Side-chain changes in a minibinder against RimM

The target is ribosome maturation factor RimM from Pseudomonadota.

Target sequence: MTERKQGAARPLNRPLVQPQGEPQKACKLPAALLYADPLPEDLVEVGYIGAAYGIRGWIKVLPHADDASALLHARRWWLLAPPQAGLVAADASRAQPVCVKIAQSREHSGTVVAQASGVADRNLAEALKGRRVWIRRADFPAPEEDEFYWVDLIGCTVSNEQGELLGEVSGLIDNGAHQILQVACVLPDGKAGERLIPFVDAFLRSVDTAGKRIVVDWGLDY

Starting binder sequence: SFKPPSIDQLDRMNDNIEKIKDKEAKDDANDLFEKVIEGEGVLEKYKLTSKYYYDKIEKGEISEEDKKALISFFNIVEEYIKEQ

The two are predicted to dock like this:
């Protein structure tokens, strides 16, 4: 495993560019790949399937983020058809989720190349092209010390060292130099407000993502 | 083991293999490509495969279209090997 955390992970933004669905004659995938159960509630979309390579079912996977660590770490991926607004599904199998175990995965210059169990030939790998790759949040690699996924920071309560509640993390901003917590709060006039607290060592005192609590050196009047 | 090839190298290798019409040549090129993707046994497989097909090319036993695709594919594999 060569996985590394490159700072706090961000909630994955879904890019506006979506691969268009590839025509897929019959869309008959082996029953072992089809997933009939309810989807896990903690799935996170991390990329999409591109080209097939070779004859043994290698697939190119384009990560949505700069960092491919979740794809390289997770050994089970859900492959979901892209959204097709306004279409009536003529073949329900094209909409059905696929779930695969990942036998091997490697990073190639920010892209991932993977081989999934049960996807053993090129035709089957080509049939997966265009599907979005979803991974359980529980299957993400453990972050290194002082690194946090953005998805884990959202919803944390934020207090100062004096025990005063500053609000709840609603999002993050990356300003190019560091990350800033967007902390939703109620202002003194009773209206909804937002505090912007730099996510840097100078102000951070503790981050407990399991307990959903962050403590900062920050005043109520900032 | 070998550092992974760039996506550009993988794409170019794949594209050239897909142009090959002779089934045996395409199968043999894909076998080498699998070694490249895995990162093991690349140099040995490259030497065996390239020697066999350069010999057939020299003897006129490979179509001009397949010759171009094979040579292009082998050049990209050689580029990748040199980077190791």
């Amino acid at each position: 495993m060569t996985e590394r955390k490159q700072g706090a992970a961000r909630p994955l933004n879904r890019p506006l560019v979506q691969p268009q669905g590839e025509p897929q004659k019959a869309c008959k995938l082996p029953a072992a790949l089809l997933y009939a159960d309810p989807l896990p509630e903690d799935l996170v979309e991390v990329g999409y399937i591109g080209a097939a390579y070779g004859i043994r079912g290698w697939i190119k996977v384009l990560p949505h983020a700069d960092d491919a660590s979740a794809l390289l770490h997770a050994r089970r991926w859900w492959l979901l058809a892209p959204p097709q607004a306004g279409l009536v599904a003529a073949d329900a199998s094209r909409a059905q989720p696929v779930c695969v175990k990942i036998a091997q995965s490697r990073e190639h210059s920010g892209t991932v190349v993977a081989q999934a169990s049960g996807v053993a030939d090129r035709n089957l790998a080509e049939a997966l092209k265009g599907r979005r790759v979803w991974i359980r949040r529980a299957d993400f690699p453990a972050p290194e010390e002082d690194e946090f996924y953005w998805v884990d920071l959202i919803g944390c309560t934020v207090s100062n060292e004096q025990g005063e509640l500053l609000g709840e993390v609603s999002g993050l901003i990356d300003n190019g130099a560091h990350q800033i917590l967007q902390v939703a709060c109620v202002l003194p006039d009773g209206k909804a407000g937002e505090r912007l607290i730099p996510f840097v060592d100078a102000f951070l005192r503790s981050v407990d993502t399991a307990g959903k609590r962050i403590v900062v050196d920050w005043g109520l009047d900032y | 083991s070998f550092k992974p090839p760039s996506i550009d190298q993988l794409d170019r290798m794949n594209d050239n293999i897909e142009k090959i019409k002779d089934k045996e040549a395409k199968d043999d090129a894909n076998d080498l490509f699998e070694k490249v993707i895995e990162g093991e046994g690349v140099l040995e497989k490259y030497k065996l495969t390239s020697k066999y097909y350069y010999d057939k090319i020299e003897k006129g036993e490979i179509s001009e279209e397949d010759k171009k695709a094979l040579i292009s594919f082998f050049n990209i594999v050689e580029e990748y090997i040199k980077e190791q």

Everything said here about structures and binding comes from computed predictions rather than measurements.

1. The starting binder is our first template, and mutating it with N14L and F33D is predicted to be deleterious. In the template, Asn14 of helix 1 hydrogen bonds to the target's Arg122 and Ala52 backbone, while Phe33 of helix 2 lies against target Tyr53 and Gly54. The variant cannot be placed reliably. Leucine cannot make those bonds and aspartate puts charge where a ring was, so either could be responsible.

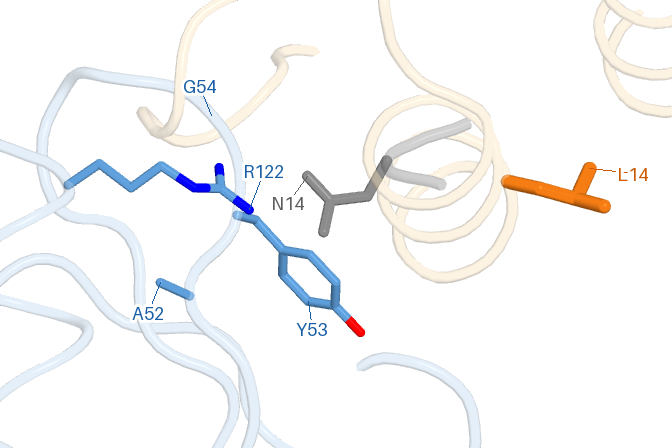
N14L overlaid on the template pose, with the old side chain gray, the new one orange and target Ala52, Tyr53, Gly54 and Arg122 blue. Each close-up shows one of several predicted models, with close polar atoms joined by dashes; only those that persist from model to model count as bonds in the text.

2. P4E makes the design less likely to bind, by the model. Pro4, in the binder's N-terminal loop, rests on target Arg106 and His108. Glutamate might seem a natural partner for arginine, but no trustworthy complex emerges. Proline's rigidity may matter more here than charge.

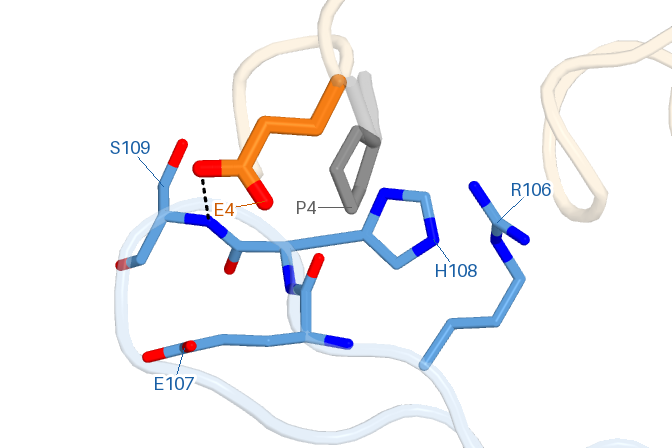
P4E beside target Arg106, Glu107, His108 and Ser109.

3. I37W, in helix 2, is predicted to be damaging. The binder's Ile37 fits against target Tyr53 and Trp58, and its backbone hydrogen bonds to target Arg106. With tryptophan the pose is uncertain, plausibly because there is little room for another ring between two aromatic neighbours.

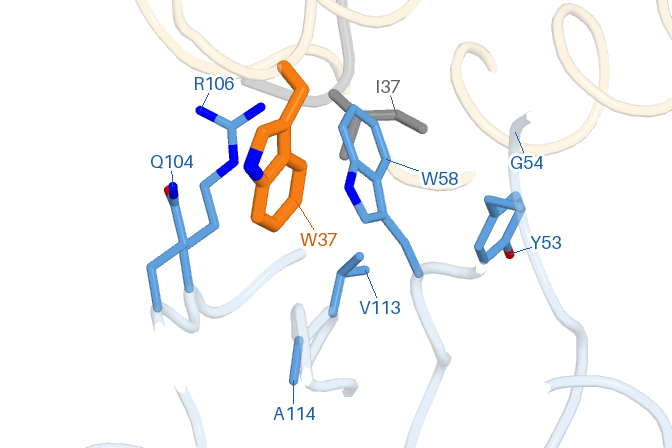
I37W among target Tyr53, Trp58, Arg106 and Val113.

4. Together, F2N and D11E are predicted to be strongly deleterious. The binder's loop residue Phe2 bonds to target Arg106 through its backbone, whereas Asp11 in helix 1 hydrogen bonds to target Tyr53 and forms a salt bridge with target Lys60. No dependable pose results. Asparagine could in principle keep a backbone bond, which casts suspicion on position 11.

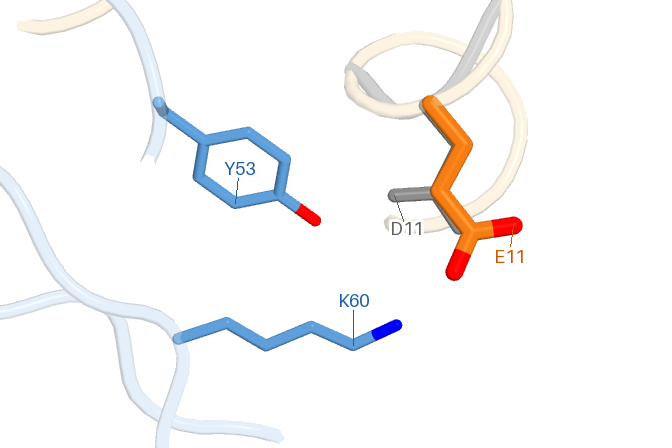
D11E from the double variant, overlaid on the template pose near target Tyr53 and Lys60.

5. D11E alone is also predicted to be severely damaging, so it needs no help from F2N. The charge is unchanged, yet the model can no longer settle the binder. One extra methylene probably carries the carboxylate beyond the spot where it can engage both Tyr53 and Lys60 of the target.

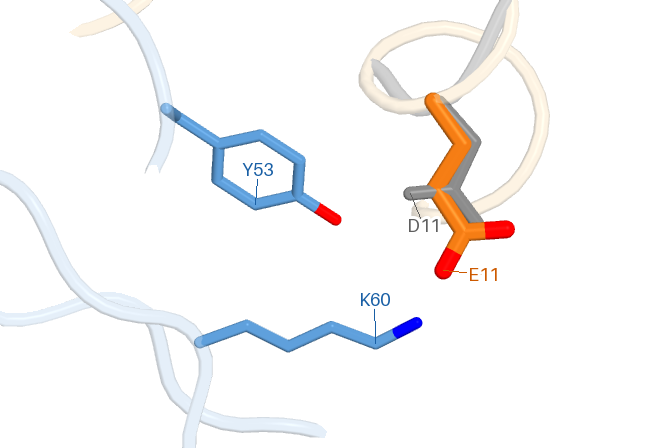
D11E alone, overlaid on the template pose near target Tyr53 and Lys60.

6. With P5Y, the model finds binding far less likely. The binder's Pro5 leans on target His108 and makes a backbone hydrogen bond to it. The variant has no credible placement; tyrosine may both loosen the loop and crowd the histidine.

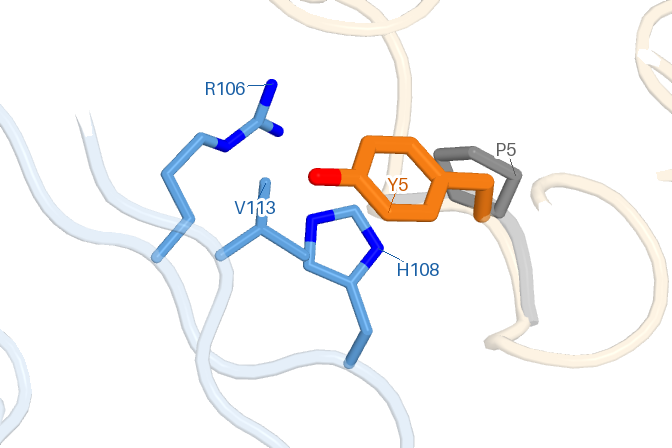
P5Y superimposed on the template pose, with target Arg106, His108 and Val113.

7. N30G is predicted to be neutral, and the template is kept. Asn30 in binder helix 2 contacts target Ile55, which glycine hardly reaches. The binder shifts, bringing its Lys26 and Asp27 against Ile55 while giving up hydrogen bonds to target Arg56 and Arg106. Gains and losses appear to cancel.

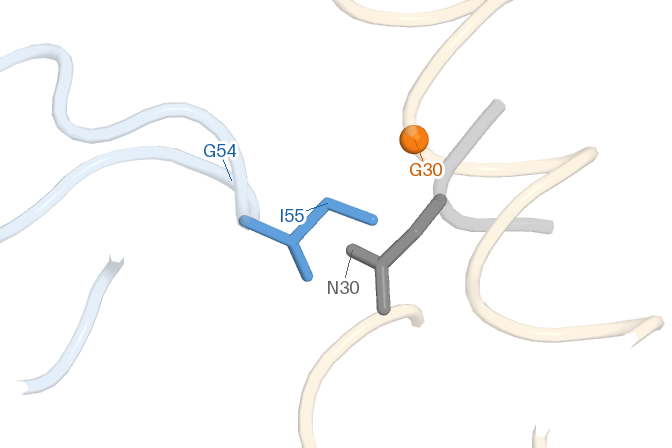
N30G next to target Gly54 and Ile55.

8. The combination of L10F and E38D is predicted to be highly damaging. Binder Leu10, in helix 1, sits against target Tyr53 and His108, and the backbone of Glu38, in helix 2, bonds to target Arg106. With no reliable complex to inspect, we cannot separate the cost of a bulkier residue from that of a shorter acid less suited to a helix.

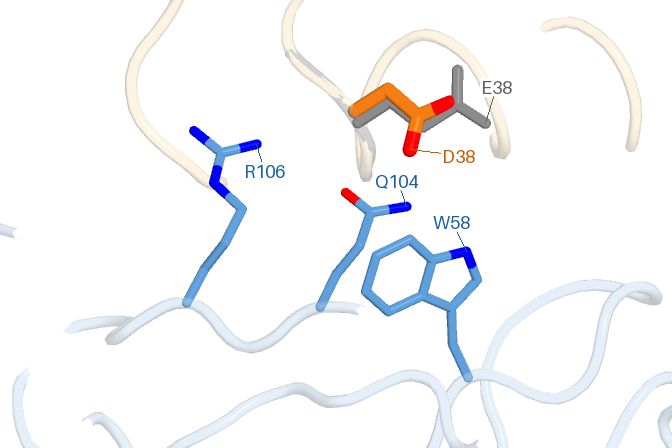
E38D overlaid on the template pose, with target Trp58, Gln104 and Arg106.

9. I7Y leaves the design much less likely to bind, by the model. Ile7 of binder helix 1 nestles among target Lys60, His108 and Thr111. The variant's position is unresolved, and a reasonable inference is that this niche takes a compact branched side chain more readily than a long aromatic one.

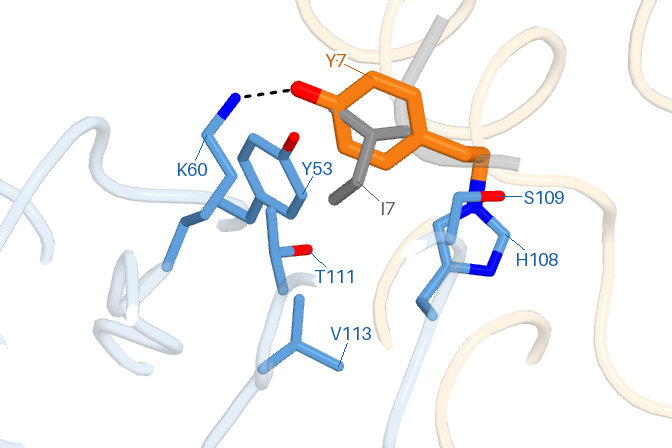
I7Y among target Tyr53, Lys60, His108 and Thr111.

10. Pairing E18T with E34W is predicted to be strongly deleterious. Binder Glu18, in helix 1, forms a salt bridge with target Arg122. Binder Glu34, in helix 2, hydrogen bonds to the target's Trp58 and to the backbone of its Ile55 and Arg56. No convincing pose remains. Tryptophan could not reproduce that network, although its effect is not isolated here.

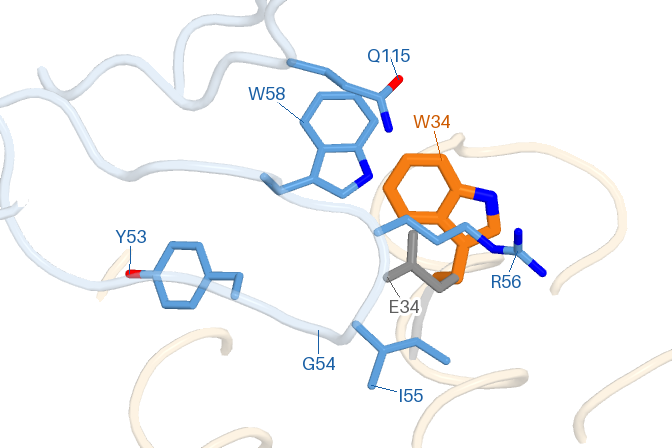
E34W superimposed on the template pose, near target Ile55, Arg56 and Trp58.

11. For V36D, the prediction is again severely damaging. Val36 of binder helix 2 only grazes target Arg106, so its contacts do not explain why the variant lacks a reliable pose. Aspartate may instead disturb the binder's own fold.

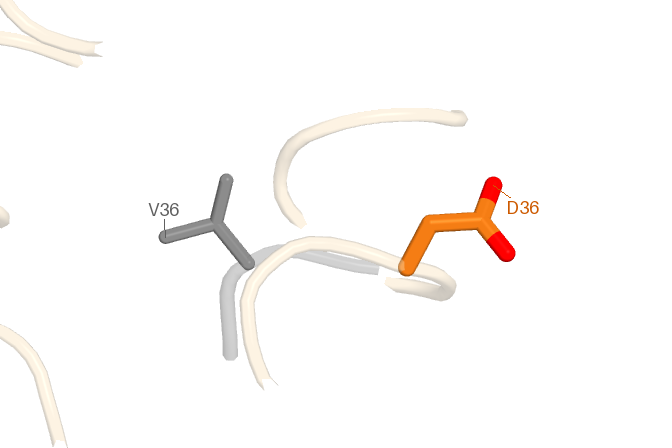
V36D overlaid on the template pose, with no target residue near enough to draw.

12. E18M is predicted to be strongly beneficial, and this variant becomes the template. Binder Glu18 paired its charge with target Arg122; methionine gives up the salt bridge but still lies along that arginine and also reaches target Ile55. Elsewhere, binder Lys26 and Asn30 gain contacts with Ile55 and binder Asp27 bridges to target Arg56, while binder Pro5, Asn14 and Glu34 each lose a hydrogen bond. Covering the nonpolar Ile55 seems to be worth more than the ion pair.

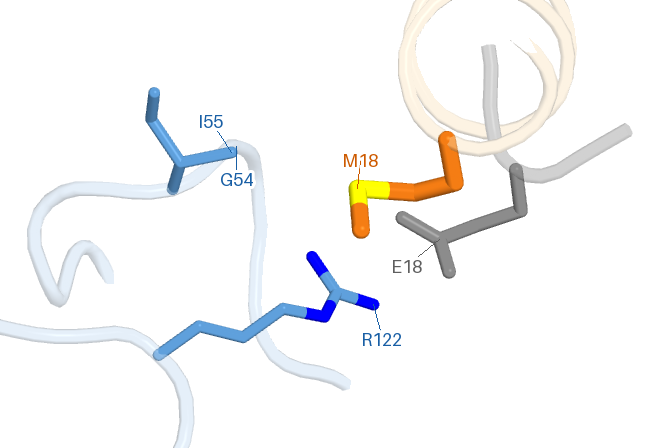
E18M with target Gly54, Ile55 and Arg122.

13. On the new template, E34Q is predicted to be highly deleterious. Binder Glu34 now forms a salt bridge with target Arg56 and rests on target Trp58, whereas glutamine scarcely meets either. Because the two side chains are nearly the same size, the negative charge is probably what holds this contact together.

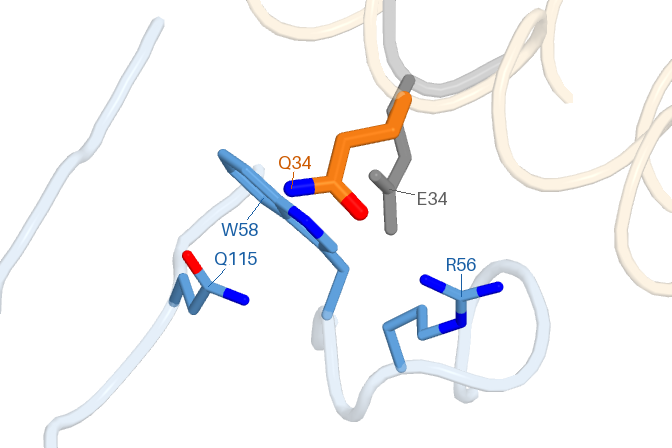
E34Q facing target Arg56, Trp58 and Gln115.

14. L10F with E38R makes binding less likely, by the model. Binder Phe10 keeps leucine's partners and adds target Val113. Binder Arg38 leaves target Trp58, which glutamate touched, for hydrogen bonds to target Gln104 and, through its backbone, Arg106. Meanwhile binder Ile7 and Ile37 lose contact with target Thr111 and Val113, respectively. Phenylalanine may displace its neighbours, or arginine may suit this basic surface poorly.

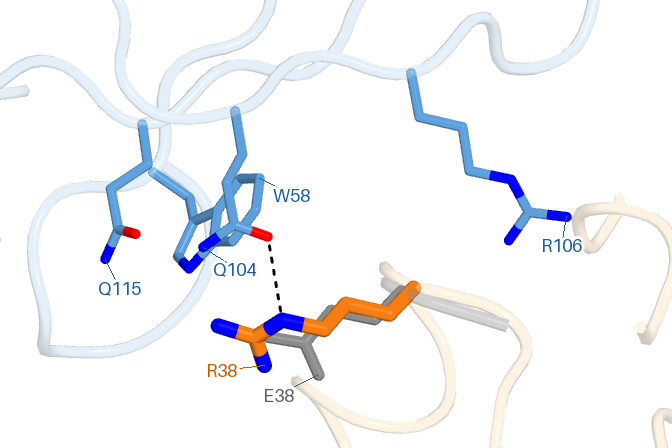
E38R near target Trp58, Gln104 and Arg106.

15. The double mutation D27E and E38L is predicted to be advantageous, and both join Met18 in the template. In binder helix 2, residue 27 trades a salt bridge with target Arg56 for contact with target Ile55. Leu38 keeps glutamate's contact with target Trp58, extends across target Gln104 and Arg106, and bonds to the latter through its backbone. Broader nonpolar coverage is a plausible explanation, but neither mutation can be credited alone.

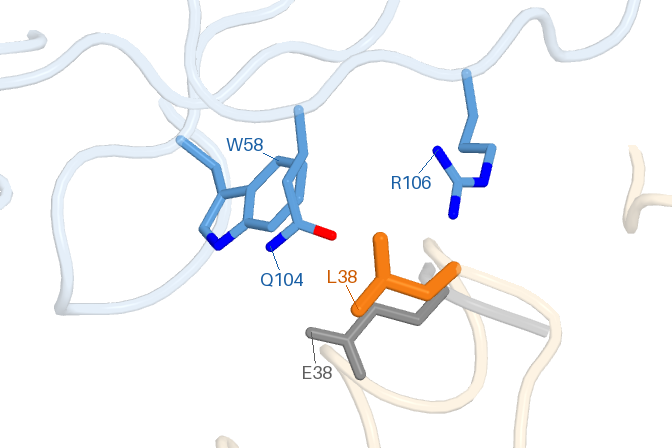
E38L near target Trp58, Gln104 and Arg106.

16. L38M is predicted to be tolerated, with no real gain, so leucine stays. Methionine covers the same target residues plus Ser105. The pose shifts, with binder Phe2 and Pro4 gaining contacts as Pro5 and Ile7 lose some. Position 38 apparently accepts either of these hydrophobic shapes.

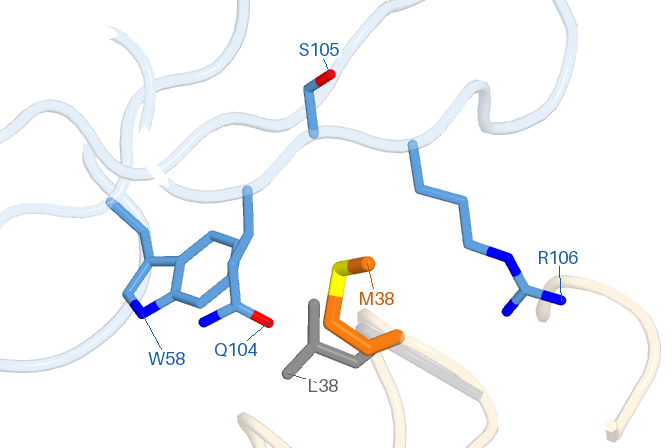
L38M with the template laid onto the variant's pose, beside target Trp58, Gln104, Ser105 and Arg106.

17. A variant carrying N14M and E34M is far less likely to bind, by the model. In the template, Asn14 touches target Tyr53 and hydrogen bonds to the target's Gly54 backbone, while Glu34 engages target Arg56 and Trp58. The variant cannot be positioned with confidence. Given E34Q, losing the charge could be enough, which leaves the effect of N14M unknown.

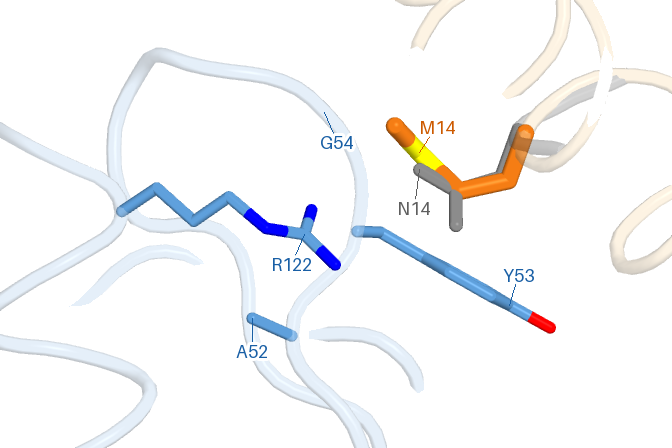
N14M overlaid on the template pose, with target Ala52, Tyr53, Gly54 and Arg122.

18. L10Y is predicted to be strongly damaging. Like the binder's leucine, tyrosine contacts target Tyr53 and His108. However, binder Ile7 comes away from target Tyr53 and Lys60, and binder Pro5 no longer rests on His108. Despite new hydrogen bonds elsewhere, the larger ring seems to unsettle its neighbours, a reading consistent with both variants containing L10F.

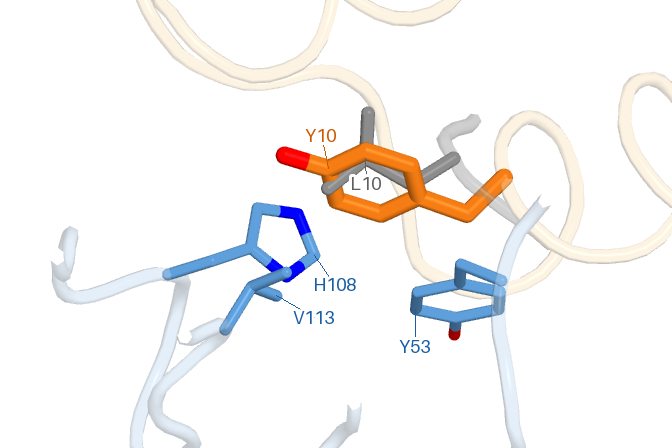
L10Y beside target Tyr53, His108 and Val113.

The best design overall is variant 15, which carries E18M, D27E and E38L. It has a confidently modelled interface and is predicted to be far more likely to bind than the start.

Final binder sequence: SFKPPSIDQLDRMNDNIMKIKDKEAKEDANDLFEKVILGEGVLEKYKLTSKYYYDKIEKGEISEEDKKALISFFNIVEEYIKEQ

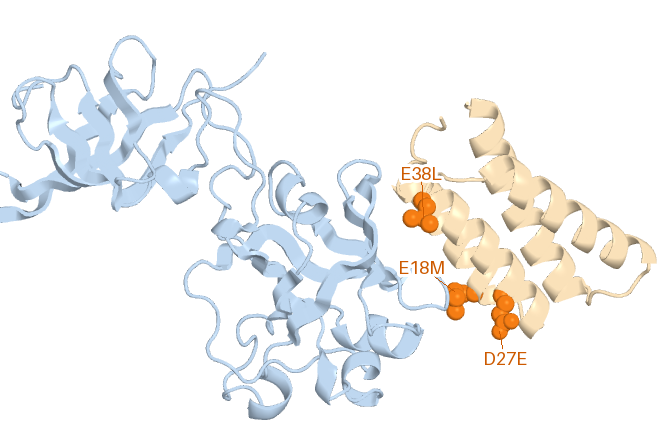
The final complex, with the target pale blue, the binder pale orange and the side chains that differ from the start as orange spheres.

The predictions favor a binder that surrounds the target's Tyr53, Trp58 and His108 with closely fitting nonpolar side chains: aliphatic Ile7, Leu10 and Ile37, accompanied by Phe33, with prolines at 4 and 5 in the preceding loop. They also favor two precisely placed binder acids, Asp11 for target Tyr53 and Lys60, and Glu34 for target Arg56 and Trp58. Binder Asn14 supplies a hydrogen bond to the target backbone, although neither it nor Phe33 is tested alone.

Around this core, the model prefers methionine at binder position 18, against target Ile55 and Arg122. It also prefers leucine or methionine at 38, over target Trp58, Gln104 and Arg106, at least in the company of binder Glu27. Binder position 30 tolerates losing its side chain. The predictions argue against large aromatics at binder positions 5, 7, 10 and 37, acids at 4 and 36, and even the conservative steps of lengthening Asp11 or neutralizing Glu34.